# Mutating a minibinder against peptide deformylase

The target is peptide deformylase: MAILPIRHYPDPVLKNKSEPILTITEEIKTLAADMAETMYAAPGVGLAAPQVGINKKLVVMDCAPKENPELIVAINPEIIEREGDSFEEEGCLSVPGYYCRIKRNSHVKVRYQNLEGQTVEREATGLLAIAFQHEIDHLHGLLFVDHLSSLKKNMFRKKYQKIQRQQEQEL

The starting binder is: QLSEADRDFQQYQRDRRAFERGIAAMRRRAARERSRESAEAREERLDRLEARLMREFQAEARERYGNFDF

This is the structural model for those sequences.
């Protein structure tokens, strides 16, 4: 398994729409394993294929407690039901150091295929509901900051430049 | 099980909000102080301090709860 380079805003790969995976090949299984290893090493609780430079509809997530990992590999995930509201702070491995509150649905039902090609429907709340919505956004070329108003997006860009400058100064 | 991870996530969210309030209070105190710093120099100093405090907060949160980044 390999650690893949994580692409950072404003890399254009993050804005591309991802293509469906029609066949679960050995290359797809290897990508899923490499993405999971990359997510755990970062560390994070989710990662979408665009974040490693691949515009395919594949996400990996593990929102379980550290001592009892529960990896989810979701191929072609689709939110089929949503309800309720949450407004929690989010961070993204592709926007390191920047955090803001994002309005999400508090409950989602997601349909996806697993690595065995079986269709799975999963209901999610809490962290997992946020993770599904965040990662599926990546597959549509959206970052969590794209939910911000135009004014707040301008503030994000200025603050992120400061964060990057300060991260560079610590090298 | 699942509620366990959600409890940690909610505690992280509370700690994060408290951290942000602390940063705001720090900046308010600095705004009341008279000094020879220009406003630009004060902002730059506060930006560096905030960045360091944020890294320390995230390192402690990671040790306690893990990371919640996506």
């Amino acid at each position: 398994m390999a650690i893949l380079p994580i692409r950072h805003y404003p890399d254009p790969v993050l804005k591309n729409k991802s293509e469906p995976i029609l066949t679960i090949t050995e290359e797809i299984k290897t990508l899923a394993a490499d993405m999971a290893e990359t997510m755990y090493a970062a560390p994070g609780v989710g990662l979408a294929a665009p974040q490693v430079g691949i515009n395919k509809k594949l996400v990996v997530m593990d929102c379980a407690p550290k001592e009892n990992p529960e990896l989810i590999v979701a191929i072609n995930p689709e939110i089929i039901e949503r309800e309720g509201d949450s407004f929690e702070e989010e961070g993204c491995l592709s926007v390191p150091g920047y955090y803001c509150r994002i309005k999400r649905n508090s409950h989602v039902k997601v349909r996806y295929q697993n690595l065995e090609g079986q269709t799975v429907e999963r209901e999610a709340t809490g962290l997992l509901a946020i993770a599904f919505q965040h990662e599926i956004d990546h597959l549509h070329g959206l970052l969590f900051v794209d939910h911000l108003s135009s004014l707040k997006k301008n503030m994000f860009r200025k603050k992120y430049q400061k964060i990057q400058r300060q991260q560079e100064q610590e090298l | 099980q699942l509620s366990e991870a959600d409890r940690d996530f909610q505690q992280y969210q509370r700690d994060r909000r408290a951290f942000e309030r602390g940063i705001a209070a720090m900046r308010r105190r600095a705004a009341r102080e008279r000094s020879r710093e220009s406003a630009e120099a004060r902002e730059e100093r506060l930006d560096r301090l905030e960045a360091r405090l944020m890294r320390e907060f995230q390192a402690e949160a990671r040790e306690r709860y893990g990371n919640f980044d996506f």

All structures and effects described here come from computational prediction, not measurement.

## E4R, F68M and D69F

Binder Glu4 rests on target Pro65, near target Glu67. In the binder's tail, Phe68 contacts target Leu127, while Asp69 lies against target Gly91, Leu93 and Tyr99, hydrogen bonding to the tyrosine.

The predicted effect on binding is detrimental. Arg4 gains a salt bridge to Glu67, but Met68 only grazes the target, and Phe69 loses Gly91, Leu93 and the Tyr99 hydrogen bond. Poorer tail packing may outweigh the new charge pair.

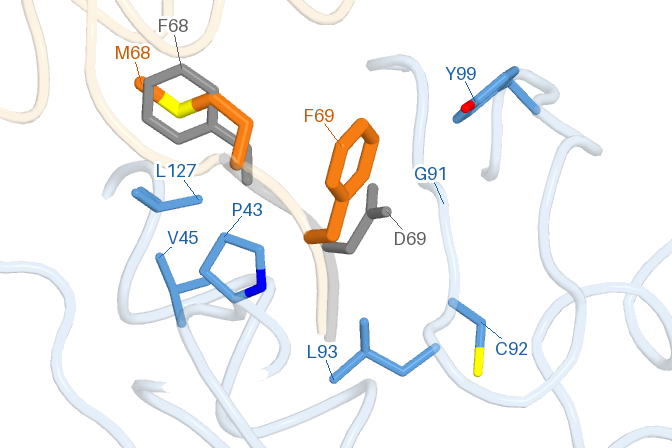
D69F and F68M near target Val45, Tyr99 and Leu127, with old side chains gray, new ones orange and target residues blue. Here and below, any dashes link polar atoms that lie close in one sampled model; the discussion ignores those that don't recur across predictions.

## E20R

Glu20, on the binder's first helix, has no steady target contact.

With E20R, the complex is predicted to be more stable, and this variant becomes the parent sequence. Arg20 forms a salt bridge with target Glu89 and a hydrogen bond to the target's Tyr99 backbone, which probably offset its proximity to positively charged target Lys159.

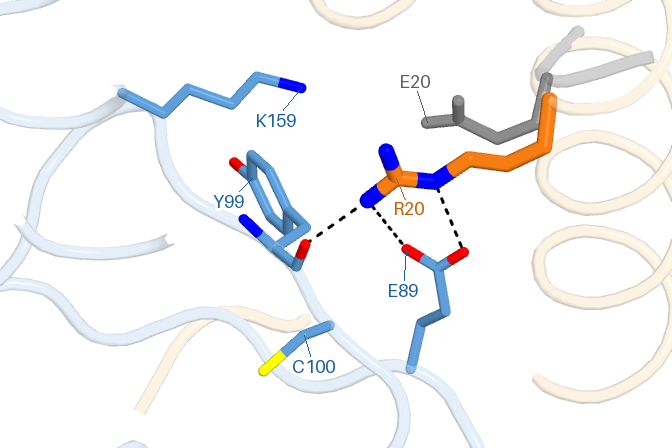
E20R with target Glu89, Tyr99 and Lys159.

## Q1N, Q10H and E50V

Binder Gln1 brushes target Pro65, Gln10 hydrogen bonds to target Glu88, and Glu50, on the second helix, pairs with target Lys159.

Together these mutations weaken predicted binding. Asn1 stays peripheral, His10 hardly reaches Glu88, and Val50 makes no steady contact. The lost polar interactions are a plausible cause.

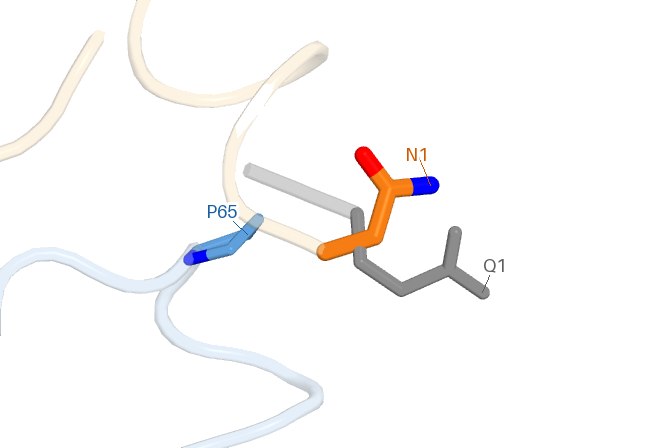
Q1N beside target Pro65.

## Q13N, R20E and M54Q

Binder Gln13 lies against target Glu88 and Glu89, bonding to the latter's backbone. Arg20 bridges to Glu89, and Met54 skims target Tyr99.

The variant is predicted to bind about as well as the parent, which is retained. Asn13 and Gln54 keep similar contacts. Glu20 now pairs with target Lys159, and binder Glu43 with target Lys162, perhaps compensating for the lost arginine.

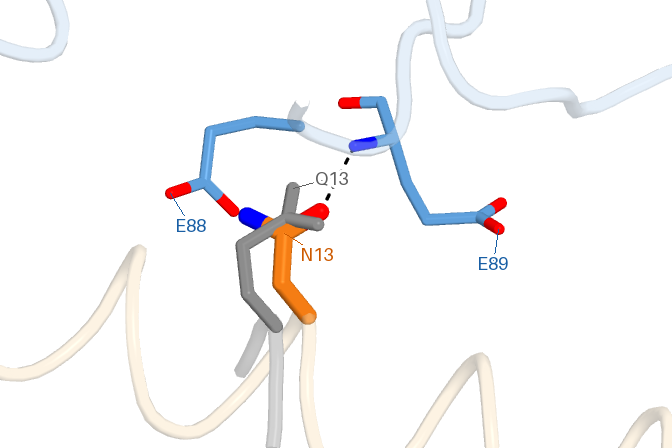
Q13N with target Glu88 and Glu89.

## A5E, F68I and F70L

Binder Ala5 sits on target Ala64 and Pro65, and Phe68 on target Leu127. The terminal Phe70 fills a pocket lined by target Val45, Glu90, Leu127, Ile130, Ala131 and His134.

This variant is expected to bind far less tightly than the parent. Glu5 adds contact with target Cys63, but Ile68 and Leu70 both lose Leu127, and Leu70 also loses Ile130 and some backbone hydrogen bonds. An underfilled pocket is a likely contributor.

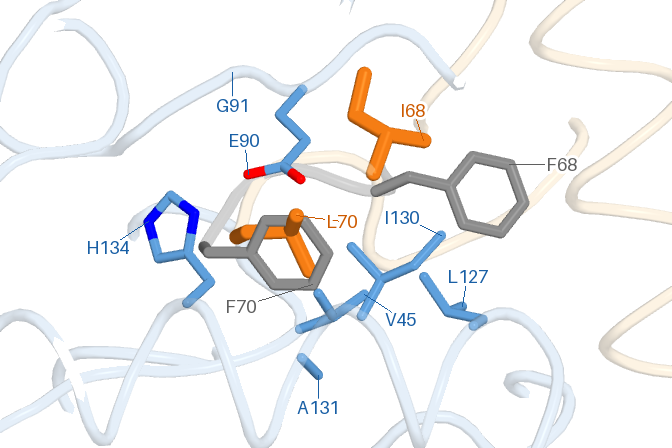
F70L and F68I with target Val45, Leu127, Ile130 and His134.

## D6H

Asp6, early in the binder's first helix, hydrogen bonds to the backbone of target Leu127.

When D6H is modeled, the complex is strongly destabilized. His6 leans on target Gly126 and makes no such bond. A short carboxylate is well suited to accepting a backbone NH, and the bulkier ring probably cannot reproduce that geometry.

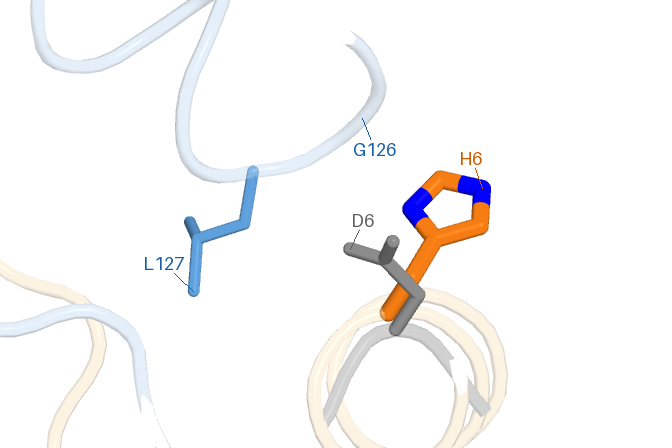
D6H with target Gly126 and Leu127.

## N67R

Asn67, in the binder's tail, touches target Pro43 and hydrogen bonds to its backbone.

The computed effect of N67R is unfavorable. Arg67 reaches further, contacting target Tyr40, Gly44 and Val45 and forming a salt bridge with target Asp62. Binder Arg16 and Asp69 each lose a contact, but the interactions do not clearly explain the decline.

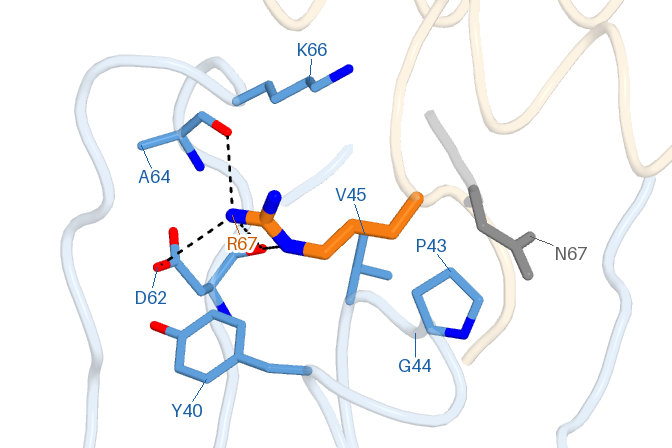
N67R with target Tyr40, Pro43, Val45 and Asp62.

## A51I

Ala51, on the binder's second helix, only just reaches target Gln166.

With A51I, the model gives a more stable complex, and the mutation joins the parent sequence. Ile51 packs against target Lys162, Ile163 and Gln166. The larger, branched side chain probably fills space between the two helices that alanine leaves open.

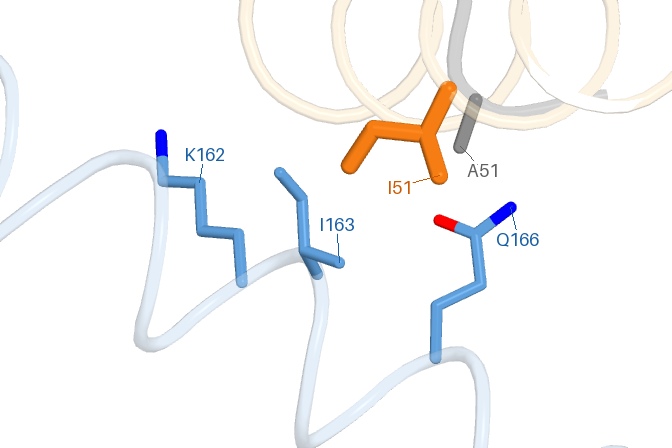
A51I with target Lys162, Ile163 and Gln166.

## F9D, I51K and F70A

Binder Phe9 covers target Glu88, Leu127 and Ile130, Ile51 meets the target helix around Ile163, and Phe70 occupies the pocket.

These mutations greatly weaken predicted binding, and the binder can no longer be placed with confidence. Removing three hydrophobic contacts at once, while putting charges near like-charged target residues, is probably too much, though the individual costs are unknown.

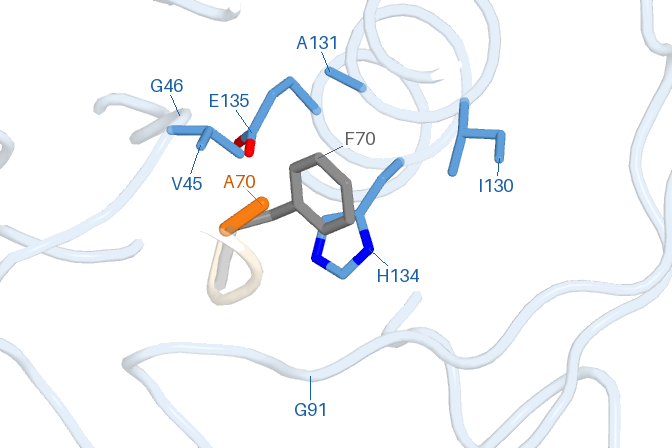
F70A with target Val45, Ile130, Ala131 and His134.

## Q10R, Q58N and F68R

In the current parent, Gln10 only grazes target Glu88, Gln58 hydrogen bonds to target Tyr99, and Phe68 rests on target Leu127.

The variant is predicted to be a much poorer binder. Arg10 finds no steady partner, Asn58 touches Tyr99 without the bond, and Arg68 makes only glancing contact. Binder Phe70 also loses backbone bonds, suggesting a less well seated tail.

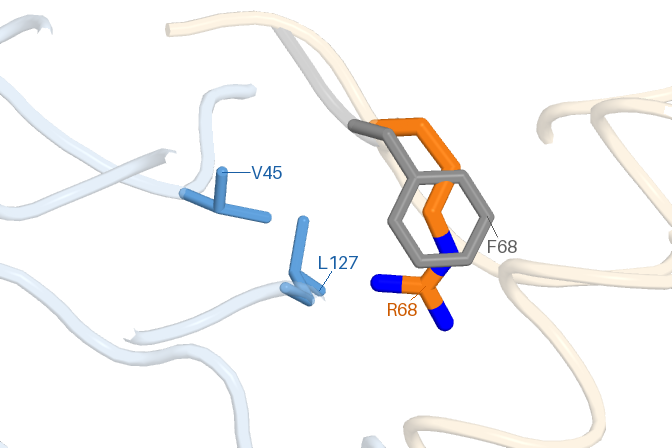
F68R with target Val45 and Leu127.

## D69T

Binder Asp69 pairs backbone to backbone with target Val45, contacts target Gly91 and Leu93, and hydrogen bonds to target Tyr99.

The D69T variant is expected to bind about as tightly as the parent and is not kept. Thr69 preserves the Val45 bond and packs against target Cys92 and Leu93. The side-chain bond to Tyr99 appears dispensable.

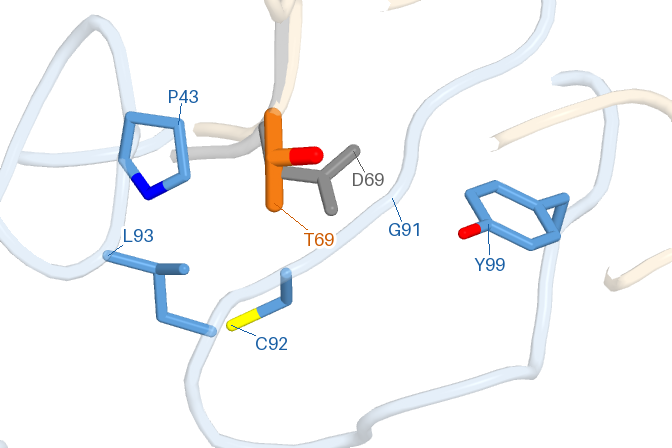
D69T with target Cys92, Leu93 and Tyr99.

## F9L, Y12L and E44I

Binder Phe9 spans target Glu88, Leu127 and Ile130, Tyr12 brushes target Tyr99, and Glu44 pairs with target Arg165.

The modeled complex is strongly destabilized. Leu9 retains only Leu127, while Leu12 and Ile44 have no steady contacts. Binder Ala5 and Arg17 lose their partners too, so the first helix may be sitting less snugly.

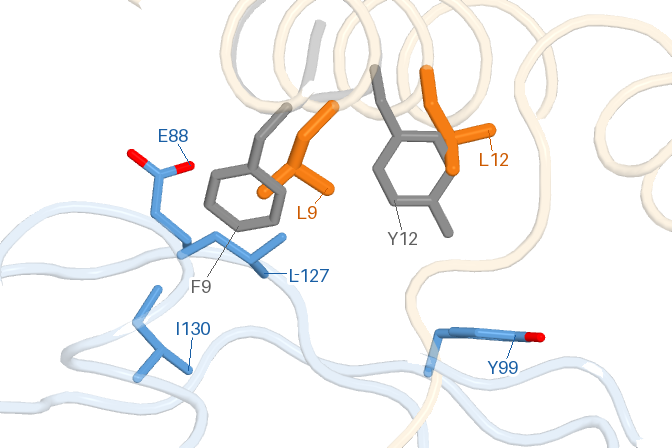
F9L and Y12L with target Glu88, Tyr99, Leu127 and Ile130.

## F70Y

Binder Phe70 sits in the pocket between target Val45, Ile130 and His134.

The predicted effect of F70Y is neutral, and the parent is unchanged. Tyr70 packs against the same residues, though its backbone bond to target Leu93 is lost. The pocket apparently accepts the hydroxyl without rewarding it.

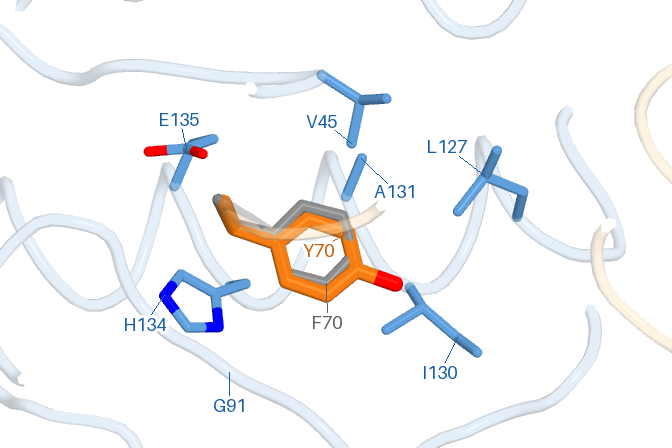
F70Y with target Val45, Ile130, His134 and Glu135.

## F9L, R20S and F70V

Binder Phe9 and Phe70 both contact target Leu127 and Ile130, while Arg20 engages target Glu89 and Tyr99.

With these mutations, the complex is expected to be far less stable. Leu9 and Ser20 make no steady contacts, Val70 loses Leu127, and binder Asp6 loses its backbone partner. Shrinking both aromatics probably contributes, although Ser20 may share the cost.

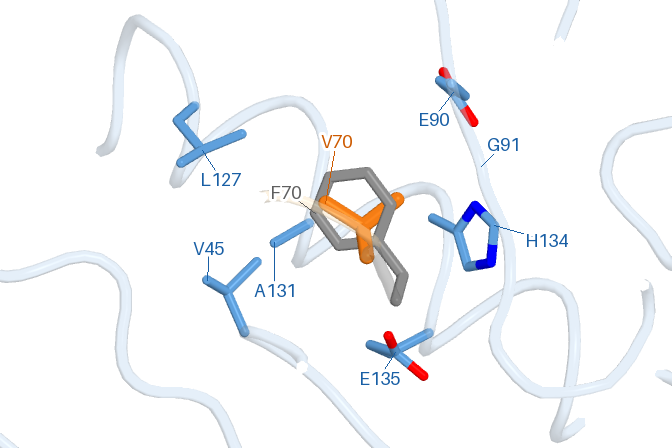
F70V with target Val45, Leu127, Ala131 and His134.

## D47S

Asp47, on the binder's second helix, forms a salt bridge with target Lys162.

D47S has essentially no effect on predicted binding and is not carried forward. Ser47 hydrogen bonds to the same lysine, so a neutral polar partner seems sufficient.

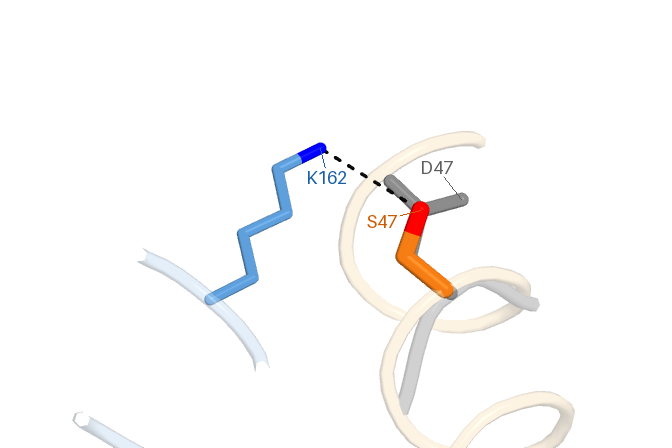
D47S beside target Lys162.

## R17L

Arg17, on the binder's first helix, pairs with target Glu88.

R17L leaves predicted binding about the same, and the parent stands. Leu17 has no steady target contact. The salt bridge evidently adds little, perhaps because water competes for these charges.

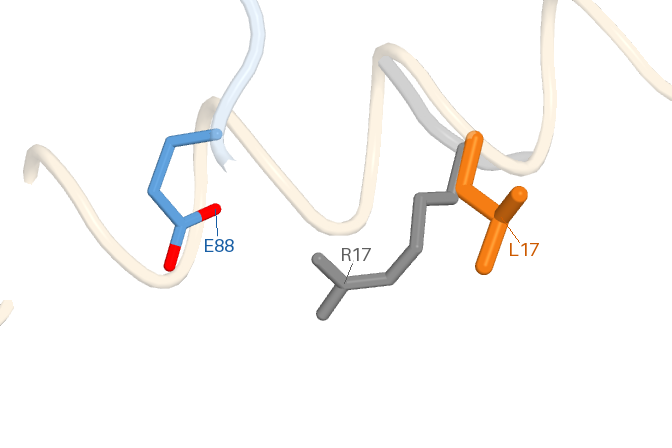
R17L with target Glu88.

## M54E, R62Q and D69T

Binder Met54 lies on target Tyr99, Arg62 on target Pro43, and Asp69 against target Gly91, Leu93 and Tyr99.

This variant is predicted to bind more tightly than the parent and replaces it. Glu54 and Gln62 keep the same partners, and Thr69 again meets target Cys92 and Leu93. D69T alone is neutral, which points to the other mutations or to the combination. The contacts do not explain the gain, and several hydrogen bonds are actually lost.

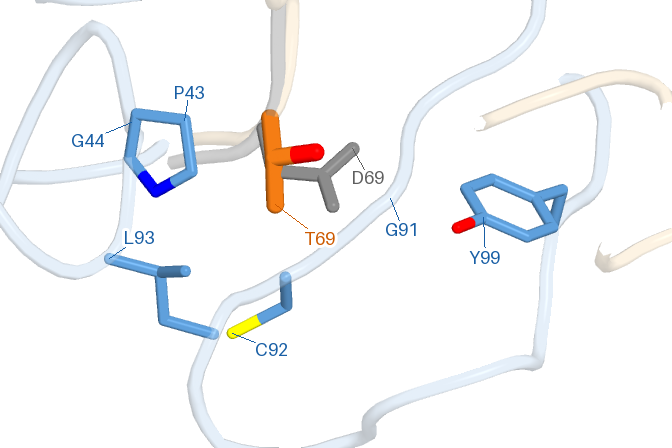
D69T with target Gly91, Cys92, Leu93 and Tyr99.

## The final design

The best design carries E20R, A51I, M54E, R62Q and D69T. It is predicted to bind far better than the starting sequence, with a confidently modeled interface.

Its sequence is: QLSEADRDFQQYQRDRRAFRRGIAAMRRRAARERSRESAEAREERLDRLEIRLEREFQAEAQERYGNFTF

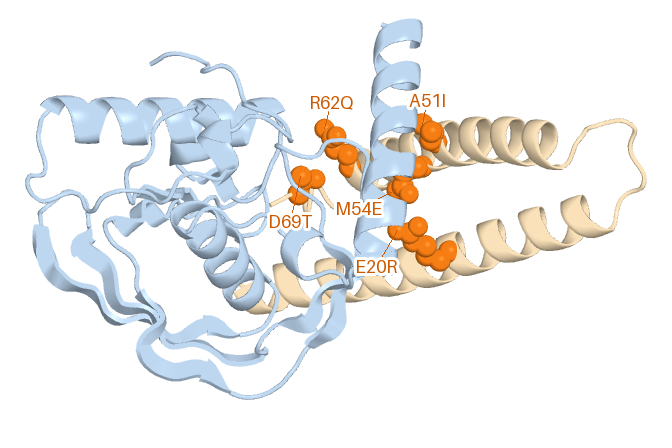
The final complex, with the target pale blue, the binder pale orange and side chains that differ from the start as orange spheres.

## What the target wants from a binder

The predictions favor an aromatic residue, Phe or Tyr, at binder position 70, filling the pocket around target Val45, Ile130 and His134. Binder Phe9 and Phe68 add packing on target Leu127. Every variant replacing one of these three with a nonaromatic residue fares worse, although each carries other mutations too. At binder position 69, small Asp or Thr side chains both serve, with the backbone bonded to target Val45.

On the binder's first helix, the predictions favor Asp6 against the target's Leu127 backbone and Arg20 reaching target Glu89 and Tyr99. On the second, they favor hydrophobic Ile51 against target Ile163, with Glu54 and Gln62 supported only as part of a combination. The salt bridges from binder positions 17 and 47 are individually expendable.

The changes to avoid are histidine at binder position 6, arginine at 67 despite its added contacts, and probably any smaller or charged replacement for the three phenylalanines.